# An antibody Fv against a Haloferacaceae MYM-type domain

The surface covered by this binder was mostly strand, with some adjoining loop, and was rich in arginine, interspersed with aromatic and aliphatic side chains. It belonged to a MYM-type domain-containing protein from Haloferacaceae, of which the sequence here may be a single domain.

Target: MPLSEYTGQSPLGNEDATVVRVVPHRLWQPGQTRTEACTNCGEELVLSEEHLLVVLEERGTRTRRYFSEESCIRAWLGEEKQD

Starting Fv: VH: QVQLPESGPRLVKPSETLSLTCSVSGESINSNNDEWTWIRQHPGKGLEWIGNIDYTGITYYSPSLKTRLTISIDTSKNQFYLRLNSATAADTAVYYCAREREYVTESHPSILIIDVWGQGTTVTVSS VL: DIVMTQSPLSLPVTPGEPASISCRSSQSVVNRDGVTLLDWYLQKPGQSPQLLIYLVSNRFSGVPDRFSGSGSGTYFTLKISRVEAEDVGVYYCMQGLRIPYTFGQGTKVEIK

Backbone model:
Amino acid sequence: MPLSEYTGQSPLGNEDATVVRVVPHRLWQPGQTRTEACTNCGEELVLSEEHLLVVLEERGTRTRRYFSEESCIRAWLGEEKQD
Amino acid sequence: QVQLPESGPRLVKPSETLSLTCSVSGESINSNNDEWTWIRQHPGKGLEWIGNIDYTGITYYSPSLKTRLTISIDTSKNQFYLRLNSATAADTAVYYCAREREYVTESHPSILIIDVWGQGTTVTVSS
Amino acid sequence: DIVMTQSPLSLPVTPGEPASISCRSSQSVVNRDGVTLLDWYLQKPGQSPQLLIYLVSNRFSGVPDRFSGSGSGTYFTLKISRVEAEDVGVYYCMQGLRIPYTFGQGTKVEIK
């Protein structure tokens, strides 16, 4: 499933937010490298290593969320269950 | 050292389309950490954010301009563009391109900050 | 739109003296994660704007430590501990929370 097919969907339980971008992502900054939890499963992500970025829009506000893999995005959107 | 020179016609007649190019140098426009932004400054007045575009072509537009506004990107040329249809005297301004770059905060998810501006180009809309 | 209101709009200063600029937003500029999206720009005479302070209080690379930012909620302050001749120009606050992003009217700082 192309990552662009998630655009226009809303997270489970938040109909006011809309996915506007889904891309492979990494972020490297000297002195500010950090880990974040996957939004769906809580797996620790090293942001300087490749992961998935979802950008949401809600009433003109943009929010960025990180995911370990595409199946986590689908579960978070309510499209399929995690095993 | 990234630079963002703006170019295009300096005089535009009313009802015509205002078209500008931003030529990004010193880095690739094909970056998932950046969004590419247009901002204008009206004569003797403050700054107005127009809109932005990411490398995949996804745009955000100021609601007041969105019906006349198109922002586009060509990653092979390392350029992004502004088109503003049906120009009026109210569109007379200095137009800047800018970079919105992702920054990681110590305790929060990353955010985008406008951190680099072009030198600006004056566009006059007049008969 | 979130309206950003600066005070004063004109600020003549004596070199070596402190300066203070306030910025008030018409509504909160804090996102769901608790980040306050308030930045400060300086436009020196004949130049384009340059980033000075981001996220209320963080100095951008190369910005002297005589510049400091503070504030919370809807009220923010930029301070210059000792104004130098190179600090003249127009200072703008900006909110980056909600599109359209909006700027204050500008505060012109000049040497008297």

Nothing was tested at the bench: the structures, like every effect on binding, were computed predictions. HC and LC mark the binder's heavy and light chains, numbered sequentially along each rather than by an antibody scheme; residues with neither label belong to the target. Each variant was built on and compared with the parent, the best design up to that point.

## 1. HC Y103→N

We began in CDR-H3, where HC Y103 only grazed the target's Q29. Replacing it with asparagine brought a large predicted loss, and the starting design remained the parent. The variant could not be placed on the target with confidence. So faint a contact did not explain this, though the substitution may have disturbed the loop's own shape.

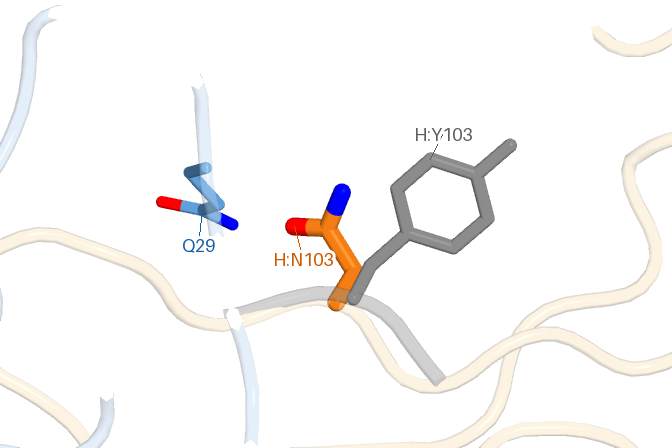
HC Y103→N beside Q29, with the old side chain in gray, the new one in orange and target residues in blue. Only one of the repeated predictions is pictured each time, with dashes for its possible hydrogen bonds; the discussion ignores those that don't recur across predictions.

## 2. HC S107→A

Farther along that loop, HC S107 had no persistent contact with the target. Alanine left the score essentially unchanged and was not kept. It made no lasting contact either, suggesting that the serine hydroxyl had contributed little.

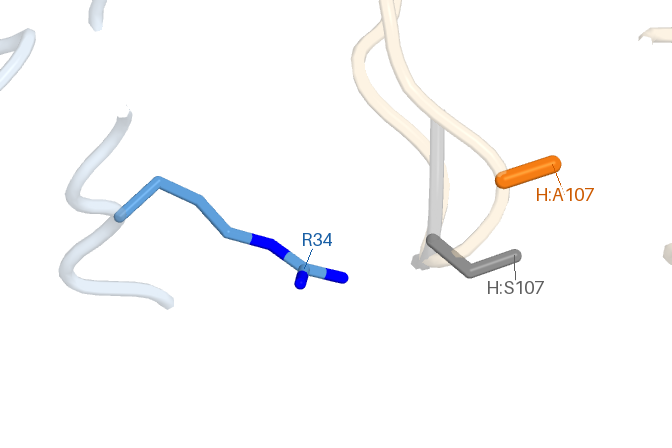
HC S107→A, shown with the target's R34.

## 3. HC N32→S

In CDR-H1, HC N32 lay against H25 and hydrogen-bonded to the backbone of P24. The serine variant was far superior by the score and became the parent.

Serine still rested on H25 but now hydrogen-bonded to it, while its backbone bonded to R64. Elsewhere, HC I58 reached V20 and the HC V104 backbone bonded to R34, although HC N33 gave up its bond to H25. The shorter side chain probably let the loop settle more snugly.

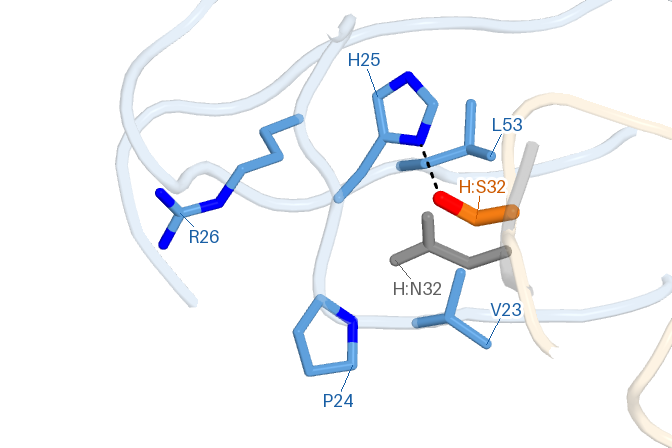
HC N32→S near the target's P24, H25 and R26.

## 4. HC E102→D

HC E102, in CDR-H3, hydrogen-bonded to H25 and Y66, leaned on L27 and formed a salt bridge with R64. Shortening it to aspartate produced a large predicted loss, so glutamate stayed. No reliable pose emerged. Because the charge was preserved, reach was the likely issue: a carboxylate held one methylene closer to the backbone might not meet all those partners at once.

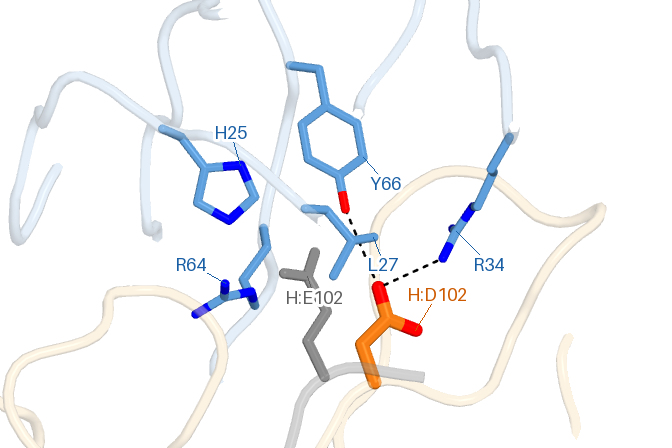
HC E102→D among the target's H25, L27, R64 and Y66.

## 5. HC S110→N

In this parent, HC S110 of CDR-H3 only brushed R64 and Y66. The asparagine variant scored about level and was set aside. Its amide side chain nestled against both residues and hydrogen-bonded to the R64 backbone, but the bond from the HC V104 backbone to R34 disappeared. These changes may have offset each other.

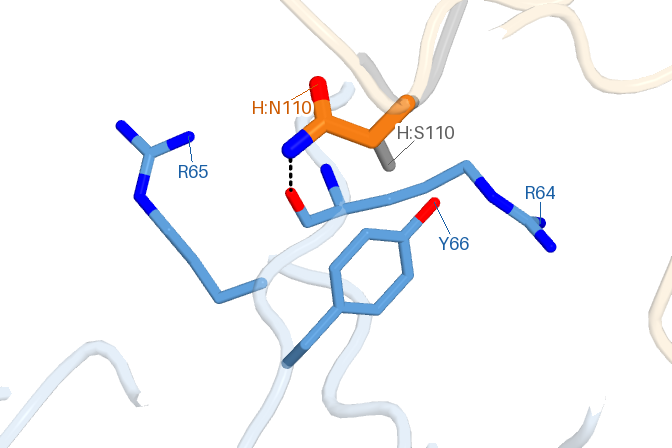
HC S110→N alongside the target's R64, R65 and Y66.

## 6. HC L112→P

Also in CDR-H3, HC L112 rested against R64. With proline there, the design was inferior by the score, and leucine was retained.

Proline still touched R64, as now did HC P109, and the backbones of HC H108 and HC S110 bonded to R34 and Y66, respectively. However, HC S32 lost its bonds to H25 and R64, and HC I58 left V20. The rigid ring seemed to have reshaped CDR-H3 at the expense of the other heavy-chain loops.

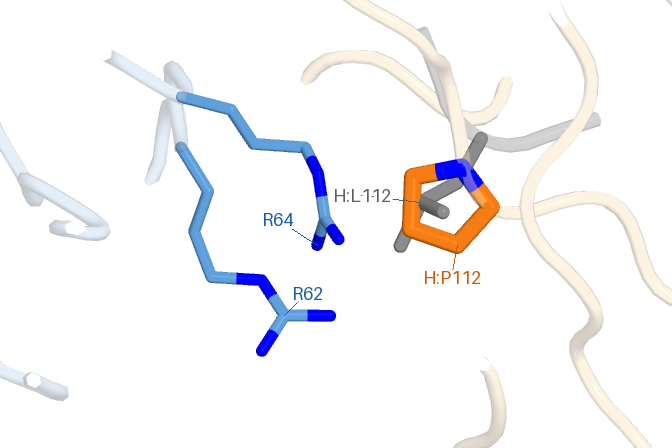
HC L112→P with the target's R62 and R64.

## 7. HC E100→M

Near the base of CDR-H3, HC E100 formed a salt bridge with R62. Methionine gave a predicted gain, and this variant, which also carried HC S32, became the parent.

The methionine had no stable target contact, so the contacts alone did not account for the gain. R62 still paired with HC E35. Perhaps a second acid there had cost more to strip of water than it returned, or methionine supported the loop better.

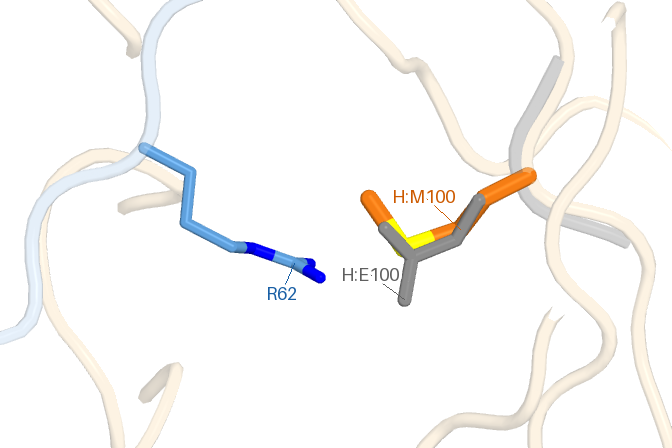
HC E100→M and the target's R62.

## 8. HC S110→R

In the new parent, HC S110 sat against R64 and Y66 and hydrogen-bonded to both. Arginine in its place was far inferior by the score and was dropped. The complex no longer had a trustworthy pose. A long, positive side chain would plausibly both crowd this spot and repel R64, whereas the modest, neutral asparagine had been accommodated.

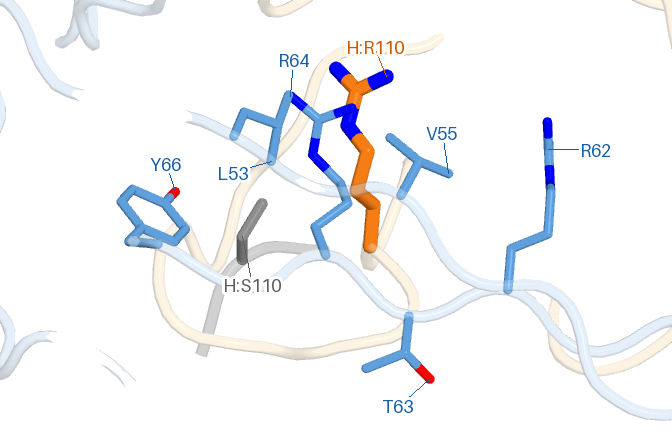
HC S110→R superimposed on the parent's pose, near the target's R62, R64 and Y66.

## 9. HC Y103→I

HC Y103, still just skimming Q29, was next replaced by isoleucine. There was no appreciable predicted change, and the parent stood. Isoleucine touched Q29 just as lightly, so an aromatic ring appeared unnecessary. Its bulk may have supported the loop in a way asparagine's did not, though the two were tried on different parents.

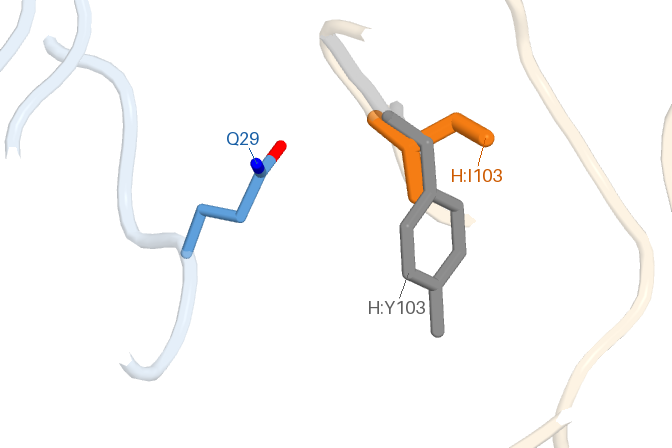
HC Y103→I next to the target's Q29.

## 10. HC N33→L

HC N33, in CDR-H1, hydrogen-bonded to the backbone at R26 and W28 and lay against L27 and W28. A large predicted loss followed its replacement by leucine, which was discarded.

Leucine ended up against R64 instead. HC V104 lost its backbone bond to Q29 and its contact with L47, and HC S110 lost its bond to R64. Although similar in size to asparagine, leucine has no side-chain hydrogen-bonding groups, and so presumably could not hold this target loop by its backbone.

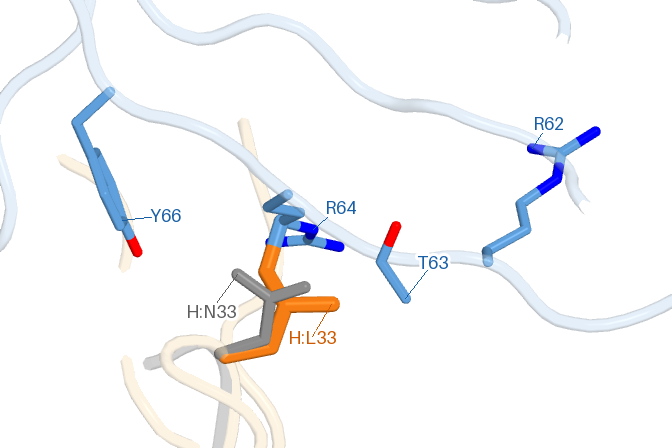
HC N33→L with the target's R62, R64 and Y66, the parent superimposed on the variant's pose.

## 11. LC I99→D

Over in CDR-L3, LC I99 shared a backbone-to-backbone hydrogen bond with G60. By the score, aspartate was roughly a tie, and it was not carried forward.

The G60 bond survived, aspartate formed a salt bridge with R62, and the LC L97 backbone bonded to T61. As HC E100→M had also suggested, another acid beside R62 seemed to offer little net benefit.

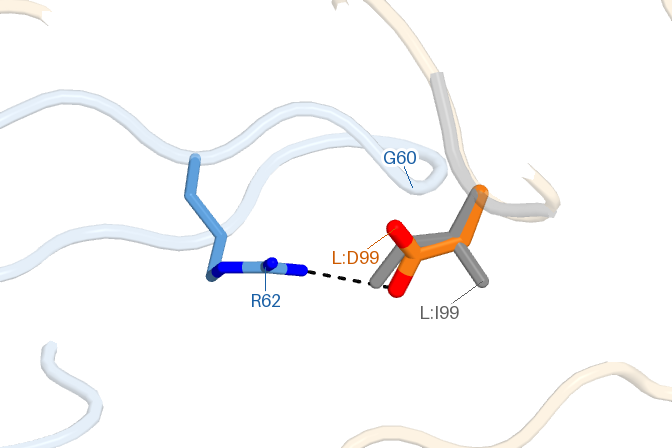
LC I99→D near the target's G60 and R62.

## 12. HC S110→D

Here aspartate replaced HC S110, whose contacts with R64 and Y66 included hydrogen bonds to each. The result was a large predicted loss, leaving serine in place.

Aspartate stayed against both residues and made a salt bridge with R64, but serine's hydrogen bonds were gone. Since similarly sized asparagine had been tolerated on an earlier parent, charge was the likelier problem. The new acid may have competed with HC E102 for R64.

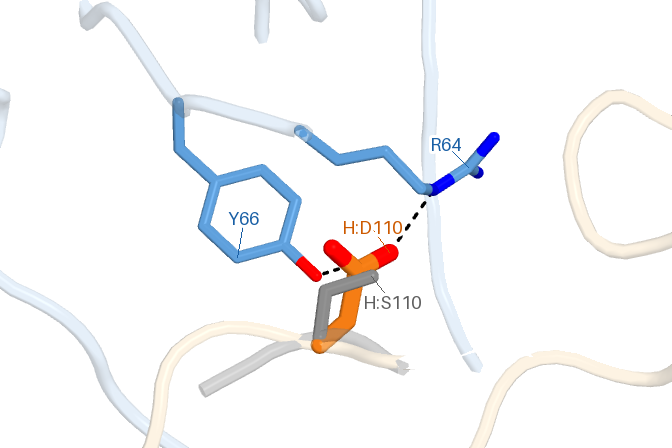
HC S110→D beside the target's R64 and Y66.

## 13. HC S32→K

HC S32 touched and hydrogen-bonded to H25, with its backbone bonded to R64. Lysine made the design far inferior by the score, and the parent was kept.

The binder adopted a different pose, in which lysine paired with E36, lay on Y66 and bonded through its backbone to R34. The original site probably had no room for a long cation, and the new contacts did not compensate.

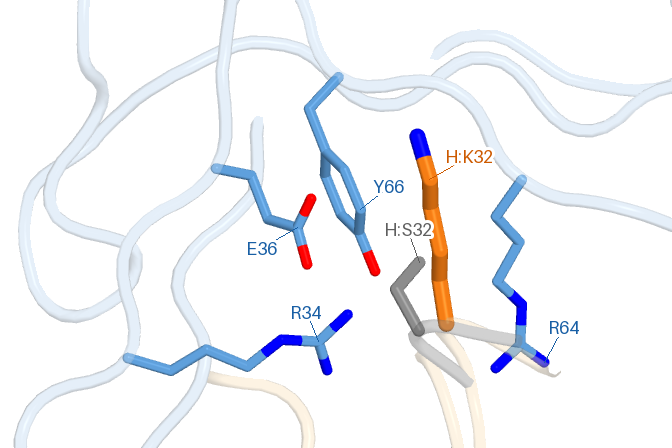
HC S32→K with the target's R34, E36 and Y66, the parent superimposed on the variant's pose.

## 14. HC Y103→H

Histidine was then tried in place of HC Y103, with its glancing contact to Q29. The score hardly moved, and tyrosine stayed. Histidine also scarcely reached Q29. Its tolerance showed that polarity alone was unlikely to explain the asparagine result; a ring or a branched hydrocarbon may simply have suited the loop better.

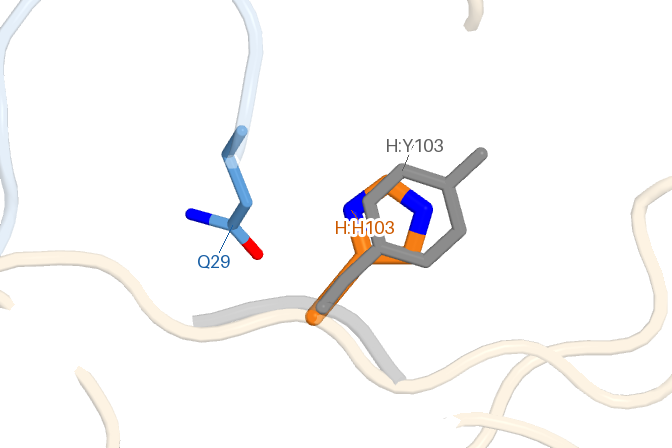
HC Y103→H close to the target's Q29.

## 15. HC S32→D

Aspartate took the place of HC S32, the residue bonded to H25 and, through its backbone, to R64. This meant a large predicted loss, and serine was retained.

Aspartate still touched H25 but bonded to the R26 backbone instead. HC V104 gained contact with R34 while losing its bond to Q29, HC I58 left V20, and HC L112 left R64. With asparagine, lysine and aspartate all trailing serine, this site appeared to prefer a very small, neutral side chain.

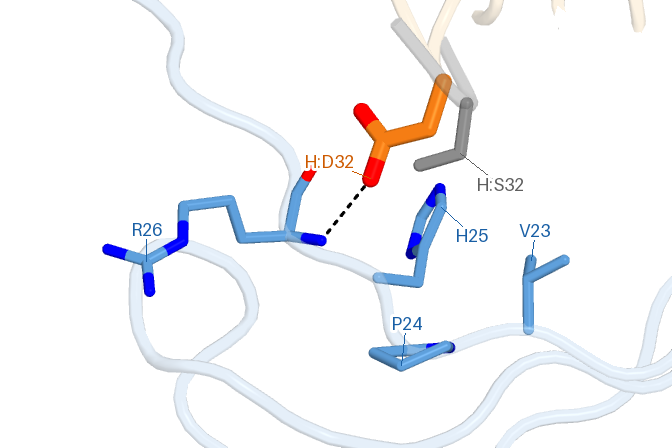
HC S32→D near the target's P24, H25 and R26.

## 16. LC D33→Y

In CDR-L1, LC D33 formed a salt bridge with R65. The tyrosine variant proved far inferior by the score and was not adopted. It bound in another modelled pose, with the ring against R26 and W28. The ion pair with R65 had probably helped fix the light chain's position.

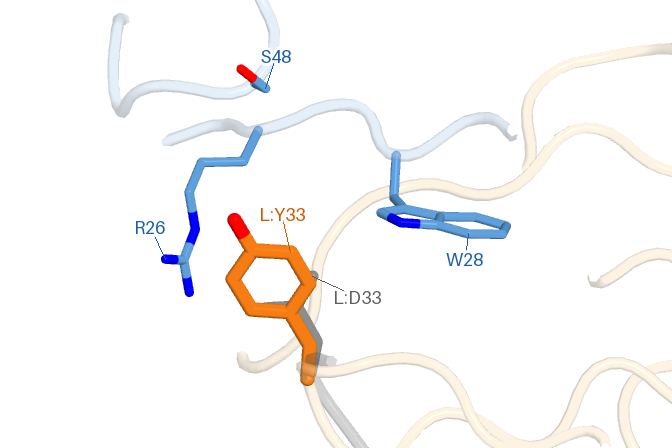
LC D33→Y with the target's R26 and W28, the parent superimposed on the variant's pose.

## The resulting design

The best design overall carried HC N32→S + HC E100→M. It was far superior to the start by the score, and its interface was predicted with confidence.

Final Fv: VH: QVQLPESGPRLVKPSETLSLTCSVSGESINSSNDEWTWIRQHPGKGLEWIGNIDYTGITYYSPSLKTRLTISIDTSKNQFYLRLNSATAADTAVYYCARMREYVTESHPSILIIDVWGQGTTVTVSS VL: DIVMTQSPLSLPVTPGEPASISCRSSQSVVNRDGVTLLDWYLQKPGQSPQLLIYLVSNRFSGVPDRFSGSGSGTYFTLKISRVEAEDVGVYYCMQGLRIPYTFGQGTKVEIK

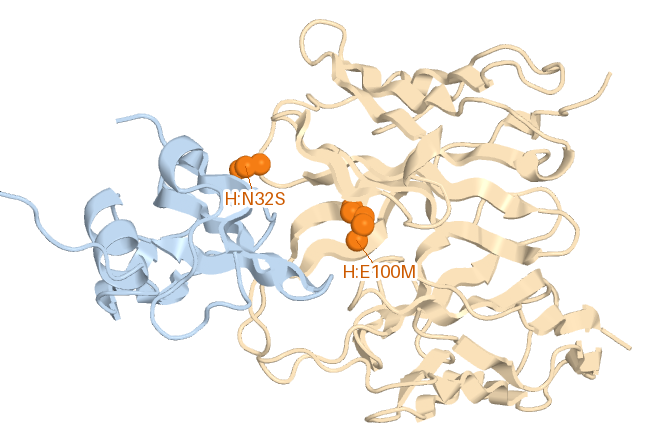
The whole final complex, with the target in pale blue, the binder in pale orange and side chains differing from the start as orange spheres.

## What this target wanted

The predictions favored precisely sized polar residues around the target stretch from H25 to W28: a small hydroxyl at HC 32, a backbone-binding amide at HC 33, and a full-length glutamate at HC 102, reaching H25, R64 and Y66. Beside R64 and Y66, they favored a small, uncharged residue at HC 110 and leucine over proline at HC 112. On the light chain, they favored keeping LC D33 opposite R65.

Other modelled contacts, including HC E35 with R62, HC V104 with L27 and L47, and LC R32 with E58, were never tested by substitution. HC 107 and LC 99 tolerated the replacements tried, and HC 103 accepted isoleucine or histidine, though asparagine fared badly in the starting design.

The predictions argued against either charge at HC 32 or HC 110, and against offering every arginine another acid. Methionine outscored a salt-bridging glutamate at HC 100, and added salt bridges brought no gain. On this arginine-rich surface, the models favored a few well-placed acids, supported by neutral hydrogen bonds and close packing.